The target was the large ribosomal subunit protein bL21 from Bacteria candidate phyla.

Target sequence: MFAVVDMKGFQERVSEGQKIRIPRLKEETGAKVVFEQVLLLSKDSAVTVGTPTVAGASVEAKVLEHTRGDKIRVVKQRRRKRYRRVKGHRQEYTEIEIVKIAV

Starting binder sequence: GKAKRILRRAKRKFKRYFRRTMRAKGGKPDKDDFLTAFAFTNNELSKLPTKTYRKIAKKISKFLQKMIKSKDFDAKKKFREMIRIFDRLIRSA

Predicted starting complex, target first:
Amino acid sequence: MFAVVDMKGFQERVSEGQKIRIPRLKEETGAKVVFEQVLLLSKDSAVTVGTPTVAGASVEAKVLEHTRGDKIRVVKQRRRKRYRRVKGHRQEYTEIEIVKIAV
Amino acid sequence: GKAKRILRRAKRKFKRYFRRTMRAKGGKPDKDDFLTAFAFTNNELSKLPTKTYRKIAKKISKFLQKMIKSKDFDAKKKFREMIRIFDRLIRSA
Repeated sequence: MFAVVDMKGFQERVSEGQKIRIPRLKEETGAKVVFEQVLLLSKDSAVTVGTPTVAGASVEAKVLEHTRGDKIRVVKQRRRKRYRRVKGHRQEYTEIEIVKIAV
Repeated sequence: GKAKRILRRAKRKFKRYFRRTMRAKGGKPDKDDFLTAFAFTNNELSKLPTKTYRKIAKKISKFLQKMIKSKDFDAKKKFREMIRIFDRLIRSA
């Protein structure tokens, strides 16, 4: 069983129990978040296609933590290429756990 | 902006998403990958007039439901079949 969900402008396939990292949410660690923009639901060899969303469907998730991803470019020294440091850019993320896909 | 333009863009999005998945899966995507690729194009199809969109969604849902219930899955064959569906929809739009 899985759903394809639009989570505040980004789309992802999710299954119950899954932990995923998404762009930073404003909700705090431990908060429950409900996403109602379910685009497609697949369960027990049956598929429901949203028009554009599947009515009555939602995805409940729990905010686990907020993190920053490090963009580390390890420039492996080729024989004639100098080591270069990547410009420091840190993208903000939220790790969530998919608790329940409700129909 | 016409239904044909929306359908051509949706076709292009589906091709892009599914081909990307095919590369990531070593050329062996499964039925769930196919469903996911289609779901990502649904926002483009929703730009169609509501009546037209619902008719198209019913046709595509029927195809997807048949695919899911089938015992076999040939990714390239199903990809070609979906493209044919888009092409027919574009011609009749």

Structures and binding outcomes alike were computed from predicted models; nothing was measured.

### Trial 1: p.Ser61Glu + p.Gln65Asn

Both swaps lay on helix 3 of the binder. Ser61 made only slight contact with target Val49, while the side chain of Gln65 hydrogen-bonded to the backbone of target Ser45 and Val47 and packed against Val47.

The double mutant was predicted to bind more tightly and became the template. Glu61 now packed against Val49 and hydrogen-bonded to its backbone; Asn65 kept Val47 but lost Ser45. The binder's Leu64 and Ile68 also gained packing on Val47, and its Asn42 a hydrogen bond to the backbone of target Leu39. Glutamate's longer, polar side chain probably helped it reach Val49, though the swaps were not separated.

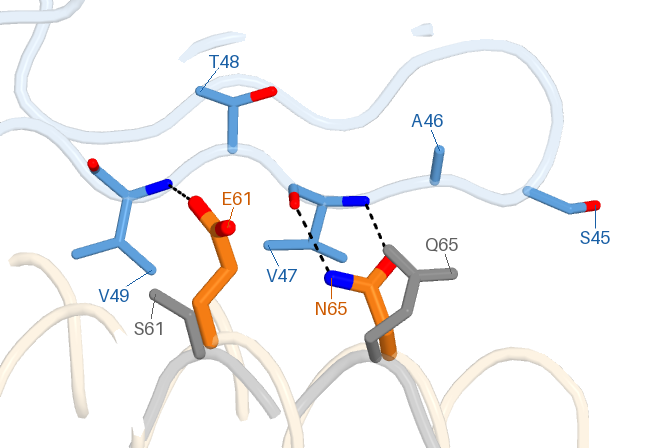
Close-up of p.Ser61Glu and p.Gln65Asn beside target Ser45 to Val49, with the old side chains gray, the new ones orange and the target's residues blue. The close-ups each come from a single predicted structure, whose polar contacts are dashed; the text goes by what most predictions agree on, which may be fewer bonds.

### Trial 2: p.Asn43Tyr + p.Glu61Trp

Asn43, on helix 2, hydrogen-bonded to target Asp6. Glu61 held the Val49 contacts just described.

This mutant ranked far worse, and the template stood. Tyr43 only grazed target Asp6, Gln11 and Leu39. Trp61 still packed against Val49, but its hydrogen bond there was gone. Farther off, the binder's Leu35 lost target Phe2 and the backbone of its Asp32 lost Arg13. Bulky aromatic rings were a likely poor replacement for two small or flexible polar side chains, but the share of each swap is unknown.

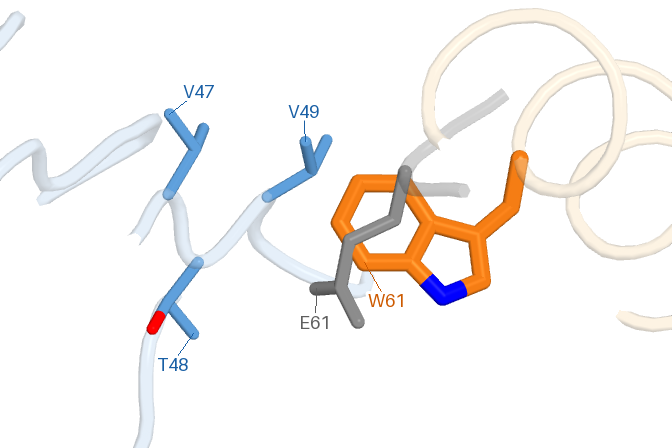
Close-up of p.Glu61Trp beside target Val47, Thr48 and Val49.

### Trial 3: p.Arg54Ala + p.Leu64His

On helix 3, Arg54 packed against target Thr51 and Leu64 against target Val47.

The pair was predicted to diminish binding, so the template was kept. Ala54 was too short to do more than brush Thr51. His64 still packed on Val47, and Glu61 gained Thr48. A plausible reason is that histidine, being more polar than leucine, suited the nonpolar valine less well.

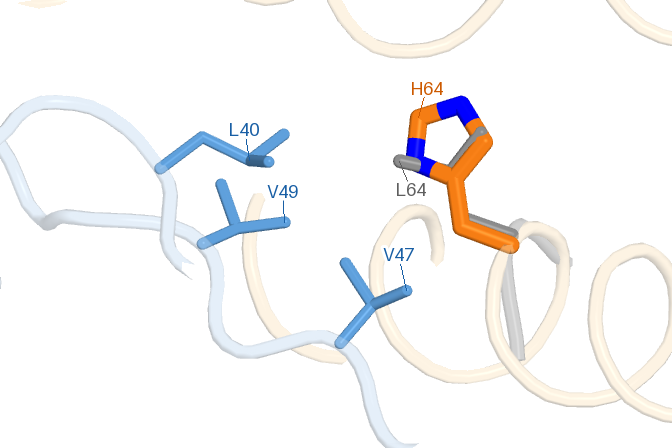
Close-up of p.Leu64His beside target Leu40, Val47 and Val49.

### Trial 4: p.Phe38Val + p.Asn65Glu

Phe38, on helix 2, packed against target Val49. Asn65, on helix 3, packed against Val47 and hydrogen-bonded to its backbone.

Predicted binding was much weaker, and the template did not change. Val38 had no lasting contact with the target. Glu65 kept both Val47 contacts and added packing on Ala46, yet the binder's Ile68 lost Val47. The smaller valine probably left the space once filled by the phenylalanine ring partly empty, although the charge introduced at position 65 may also have contributed.

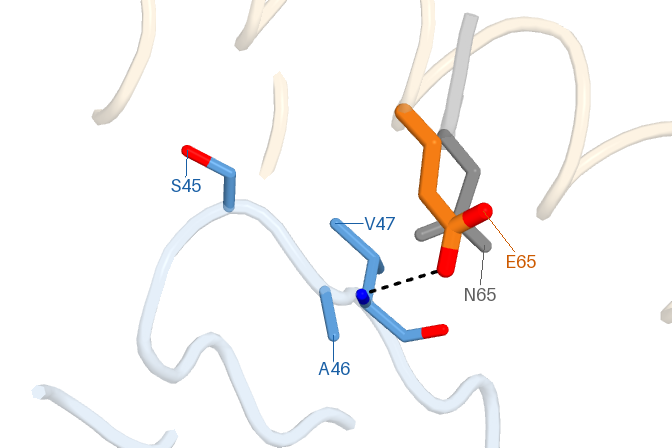
Close-up of p.Asn65Glu beside target Ser45, Ala46 and Val47.

### Trial 5: p.Thr36Val + p.Leu64Val

Thr36, on helix 2, packed against target Val4 and hydrogen-bonded to target Arg13. Leu64 packed against Val47.

The mutant ranked worse than the template, which was retained. Val36 packed on Phe2, Val4 and Arg13, and Val64 stayed on Val47. Around Arg13 the binder's acids changed roles: Asp33 lost its salt bridge, while Asp32 gained one but gave up its backbone hydrogen bond. Valine has no hydroxyl with which to replace threonine's hydrogen bond, which may be part of the cost.

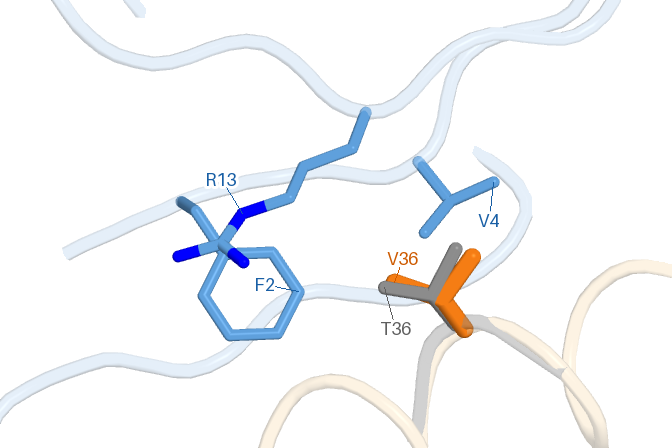
Close-up of p.Thr36Val beside target Phe2, Val4 and Arg13.

### Trial 6: p.Asp33Tyr + p.Asn65Gln

Asp33, on helix 2, formed a salt bridge with target Arg13. Asn65 held Val47 as before.

Binding was predicted to be far weaker, and the template remained in place. Tyr33 scarcely met Arg13. Asp32 picked up a salt bridge there but lost its backbone hydrogen bond. Gln65 regained the backbone of Ser45, kept that of Val47 and packed on Ala46. Since tyrosine carries no negative charge to pair with arginine, position 33 is a reasonable suspect, but not a proven one.

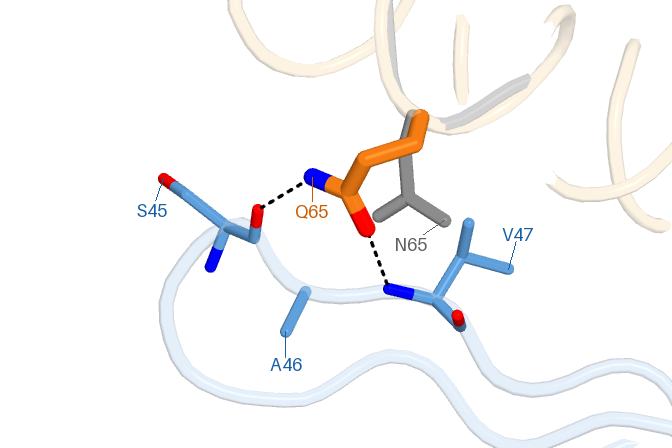
Close-up of p.Asn65Gln beside target Ser45, Ala46 and Val47.

### Trial 7: p.Tyr53Leu + p.Lys55Arg

Tyr53, on helix 3, packed against target Thr51 and Pro52 and hydrogen-bonded to the backbone of target Gly50. Lys55 had no lasting contact with the target.

These swaps were predicted to boost binding, and the mutant became the new template. Leu53 kept Thr51 and Pro52 but lost the Gly50 hydrogen bond; Arg55 remained without a lasting contact. The binder's Asn42 lost hydrogen bonds to the backbone of Leu39 and Gly50 but packed on Leu39, and Glu61 added Thr48. Leucine's nonpolar side chain plausibly suits proline, but the contacts alone do not explain the gain.

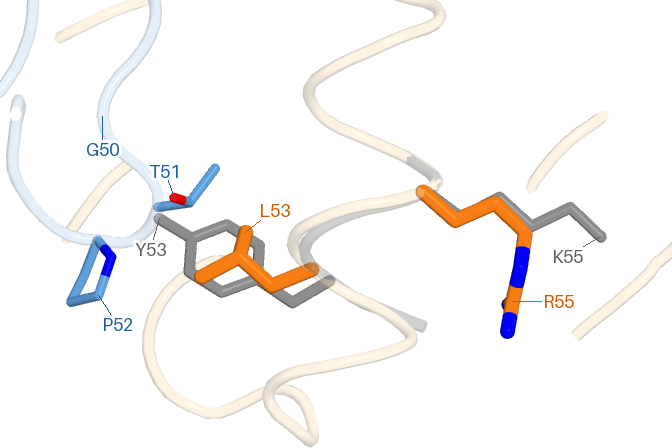
Close-up of p.Tyr53Leu and p.Lys55Arg beside target Gly50, Thr51 and Pro52.

### Trial 8: p.Asn43Leu + p.Met82Thr

In this template Asn43 only skimmed target Gln11, and Met82, on helix 4, lay clear of any stable contact.

The mutant was predicted to bind more weakly, leaving the template as it was. Leu43 did pack on Gln11 and Leu39, and Asn42 regained hydrogen bonds to the backbone of Leu39 and Gly50. However, the binder's Phe38 lost Val49 and its Phe40 lost Glu12. The new packing may have come at the expense of these aromatic contacts. Thr82 touched nothing lasting.

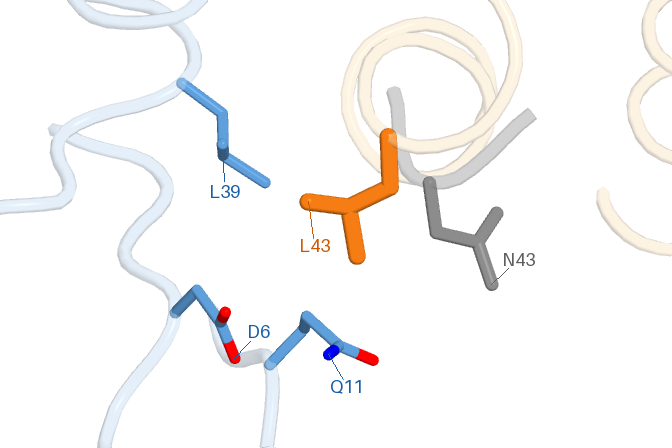
Close-up of p.Asn43Leu beside target Asp6, Gln11 and Leu39.

### Trial 9: p.Thr36Val + p.Glu61Tyr

Thr36 now packed on target Val4 alone. Glu61 packed against Val47, Thr48 and Val49 and hydrogen-bonded to the backbone of Val49.

The combination ranked far worse, and the template was not replaced. Val36 moved to Phe2 and Leu40, while Tyr61 left its former partners and packed on Thr51. The binder's Asp33 lost its salt bridge with Arg13, and its Leu35 lost Phe2. The larger aromatic ring probably could not fit where glutamate had been.

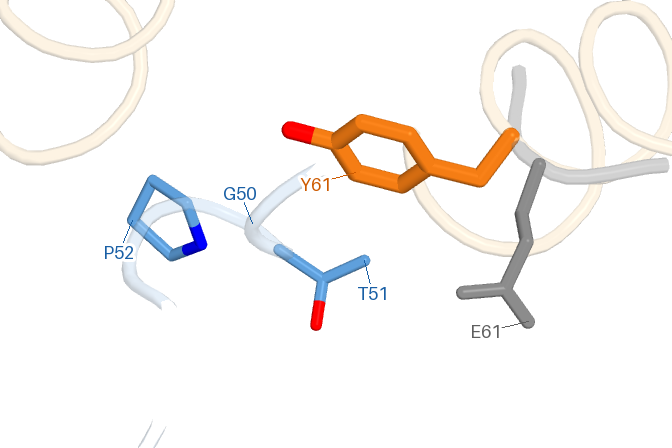
Close-up of p.Glu61Tyr beside target Gly50, Thr51 and Pro52, with the old binder laid onto the new pose.

### Trial 10: p.Asn42Leu + p.Ser46Phe

On helix 2, Asn42 packed against target Leu39 and hydrogen-bonded to the backbone of target Pro52, which Ser46 only just reached.

Predicted binding was diminished, and the template was kept. Leu42 packed on Leu39 and Val49, and Phe46 on Leu39, Gly50 and Pro52. In exchange, the binder's Leu35 lost Leu40 and its Leu53 lost Pro52. Leucine's side chain cannot hydrogen-bond, so losing asparagine's link to Pro52 may have outweighed the added packing.

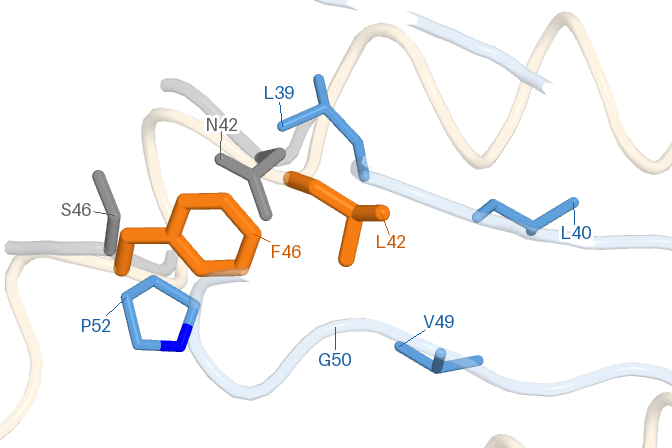
Close-up of p.Asn42Leu and p.Ser46Phe beside target Leu39, Leu40, Val49, Gly50 and Pro52.

### Trial 11: p.Leu35Val + p.Asn65Leu

Leu35, on helix 2, packed against target Phe2, Leu40 and Val47. Asn65 still packed on Val47 and hydrogen-bonded to its backbone.

This mutant was predicted to bind far more weakly, so the template stayed. Val35 touched the same residues as leucine had. Leu65, by contrast, lost Val47 and came only marginally near Ser45, and the neighboring Leu64 lost Val47 too. The missing polar group at position 65 is the likelier cause, though the shorter side chain at 35 cannot be excluded.

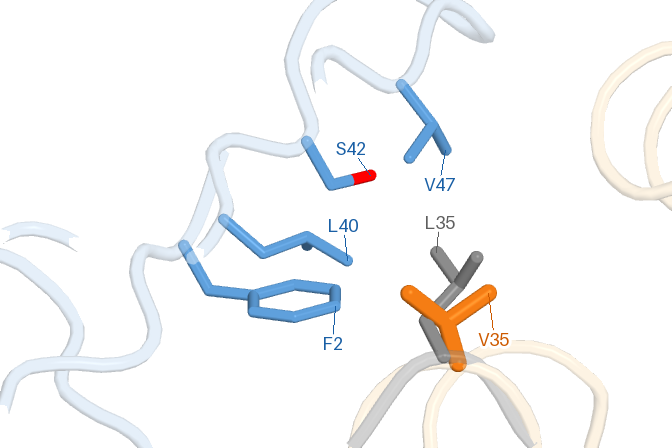
Close-up of p.Leu35Val beside target Phe2, Leu40, Ser42 and Val47.

### Trial 12: p.Lys13Ala + p.Ala39Gln

Lys13, on helix 1, made marginal contact with target Gln11. Ala39, on helix 2, packed against target Val4 and Leu40.

The pair ranked far worse, and the template held. Ala13 touched nothing lasting. Gln39 kept Val4 but lost Leu40, and the adjacent Phe40 lost Val4, Gln11 and Glu12. Glutamine is larger and more polar than alanine, and may have disturbed a closely packed spot.

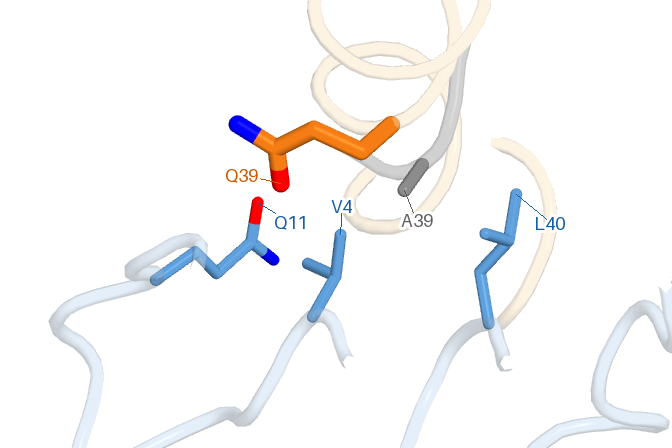
Close-up of p.Ala39Gln beside target Val4, Gln11 and Leu40.

### Trial 13: p.Asp32Asn + p.Ile68Ser

Asp32, on helix 2, packed against target Phe2, and its backbone hydrogen-bonded to target Arg13. Ile68, on helix 3, packed against Ser45 and Val47.

The mutant ranked about level with the template, which was therefore kept. Asn32 preserved both contacts. Ser68 lost Val47 but hydrogen-bonded to the backbone of Ser45, a polar gain that may have offset the lost nonpolar contact.

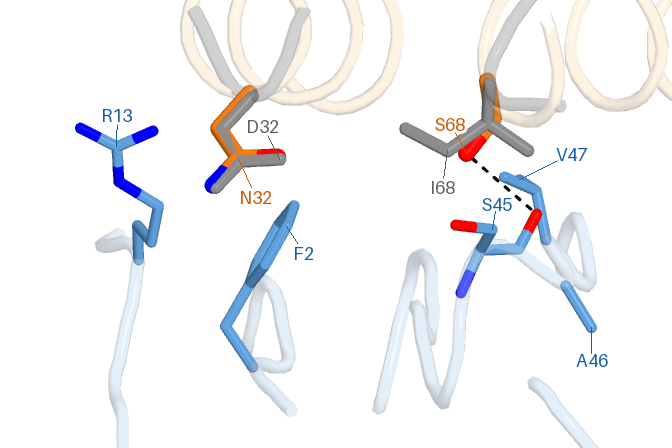
Close-up of p.Asp32Asn and p.Ile68Ser beside target Phe2, Arg13, Ser45, Ala46 and Val47.

### Trial 14: p.Ala57Lys + p.Glu61Gln

Ala57, on helix 3, lightly touched target Val49, Gly50 and Thr51. Glu61 packed against Val47, Thr48 and Val49, with its hydrogen bond to the backbone of Val49.

The double mutant was predicted to bind more weakly, and the template went unchanged. Yet Lys57 packed on all three of its neighbors and hydrogen-bonded to the backbone of Gly50, while Gln61 lost only Val47. The contacts do not account for the result. Charge might: the target is rich in lysine and arginine, and the swaps added a positive charge and removed a negative one.

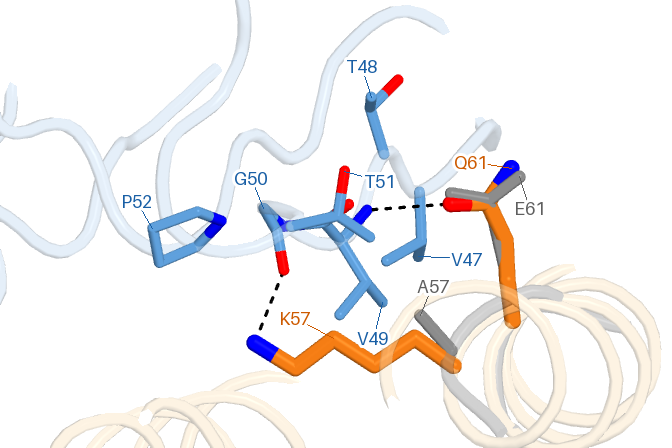
Close-up of p.Ala57Lys and p.Glu61Gln beside target Val47 to Pro52.

### Trial 15: p.Asn43Asp + p.Leu64Lys

Asn43 skimmed target Gln11, and Leu64 packed against Val47.

Binding was predicted to be far weaker, and the template survived. The model did not settle on a reliable placement, so no new contacts can be described. A charged lysine in place of leucine beside valine is a likely problem, but the aspartate was not tested apart from it.

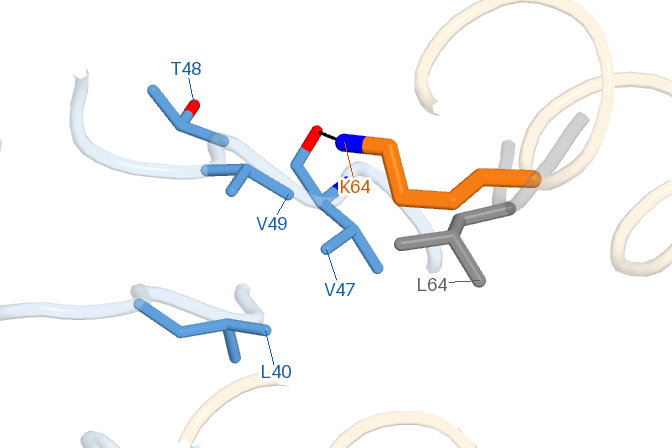
Close-up of p.Leu64Lys beside target Leu40, Val47, Thr48 and Val49.

### Trial 16: p.Phe38Asp + p.Phe40Leu

Phe38 packed against target Val49, and Phe40, also on helix 2, against Val4, Gln11 and Glu12.

The mutant ranked far worse than the template. Again the predicted arrangement was too uncertain for its contacts to be read. Replacing a nonpolar ring with a charged aspartate beside valine probably hurt; the effect of p.Phe40Leu remains unresolved.

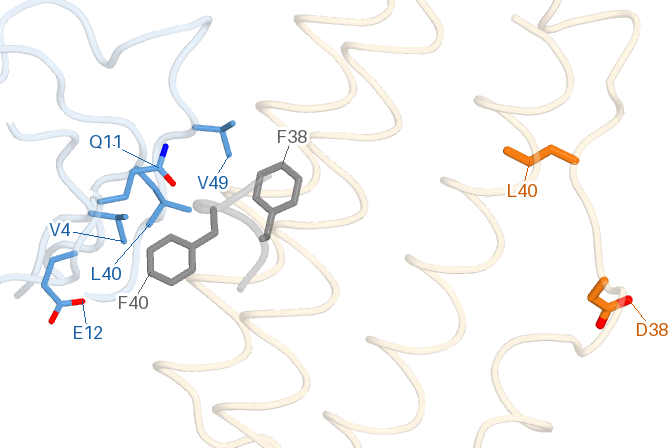
Close-up of p.Phe38Asp and p.Phe40Leu beside target Val4, Gln11, Glu12, Leu40 and Val49, with the mutant laid onto the earlier design's pose.

### The final design

The best design overall was the template from Trial 7, carrying p.Ser61Glu + p.Gln65Asn + p.Tyr53Leu + p.Lys55Arg. It was predicted to bind more tightly than the starting design.

Final binder sequence: GKAKRILRRAKRKFKRYFRRTMRAKGGKPDKDDFLTAFAFTNNELSKLPTKTLRRIAKKIEKFLNKMIKSKDFDAKKKFREMIRIFDRLIRSA

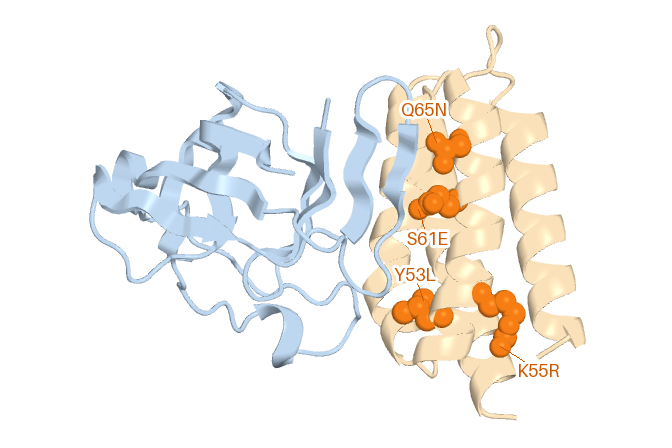
The whole final complex, with the target pale blue, the binder pale orange and the side chains that differ from the start shown as orange spheres.

### What this target wants from a binder

The predictions favor two binder helices, 2 and 3, that combine nonpolar packing with a few well-placed polar groups. Because swaps were always made in pairs, each lesson is provisional.

On helix 2, Leu35, Ala39 and the aromatic Phe38 and Phe40 covered Phe2, Val4, Leu40, Val49 and nearby residues. Keeping position 39 small and 38 aromatic is favored; every mutant altered at either ranked far worse. Asp33 offered a negative charge to Arg13, whereas Asp32 tolerated asparagine in a mutant that ranked level. Threonine at 36 and asparagine at 42 and 43 were also favored over the replacements tried.

On helix 3, Leu64 faced Val47, and histidine, valine and lysine there all appeared in weaker mutants. Leucine at 53 suited Thr51 and Pro52. Glutamate at 61 and asparagine at 65 reached the backbone of Val49 and Val47; all later replacements ranked worse, even some that kept those hydrogen bonds. Position 68 accepted isoleucine or serine.

The predictions advise against bulky aromatics at 61, charge at 38 or 64, and extra packing bought by disturbing established contacts.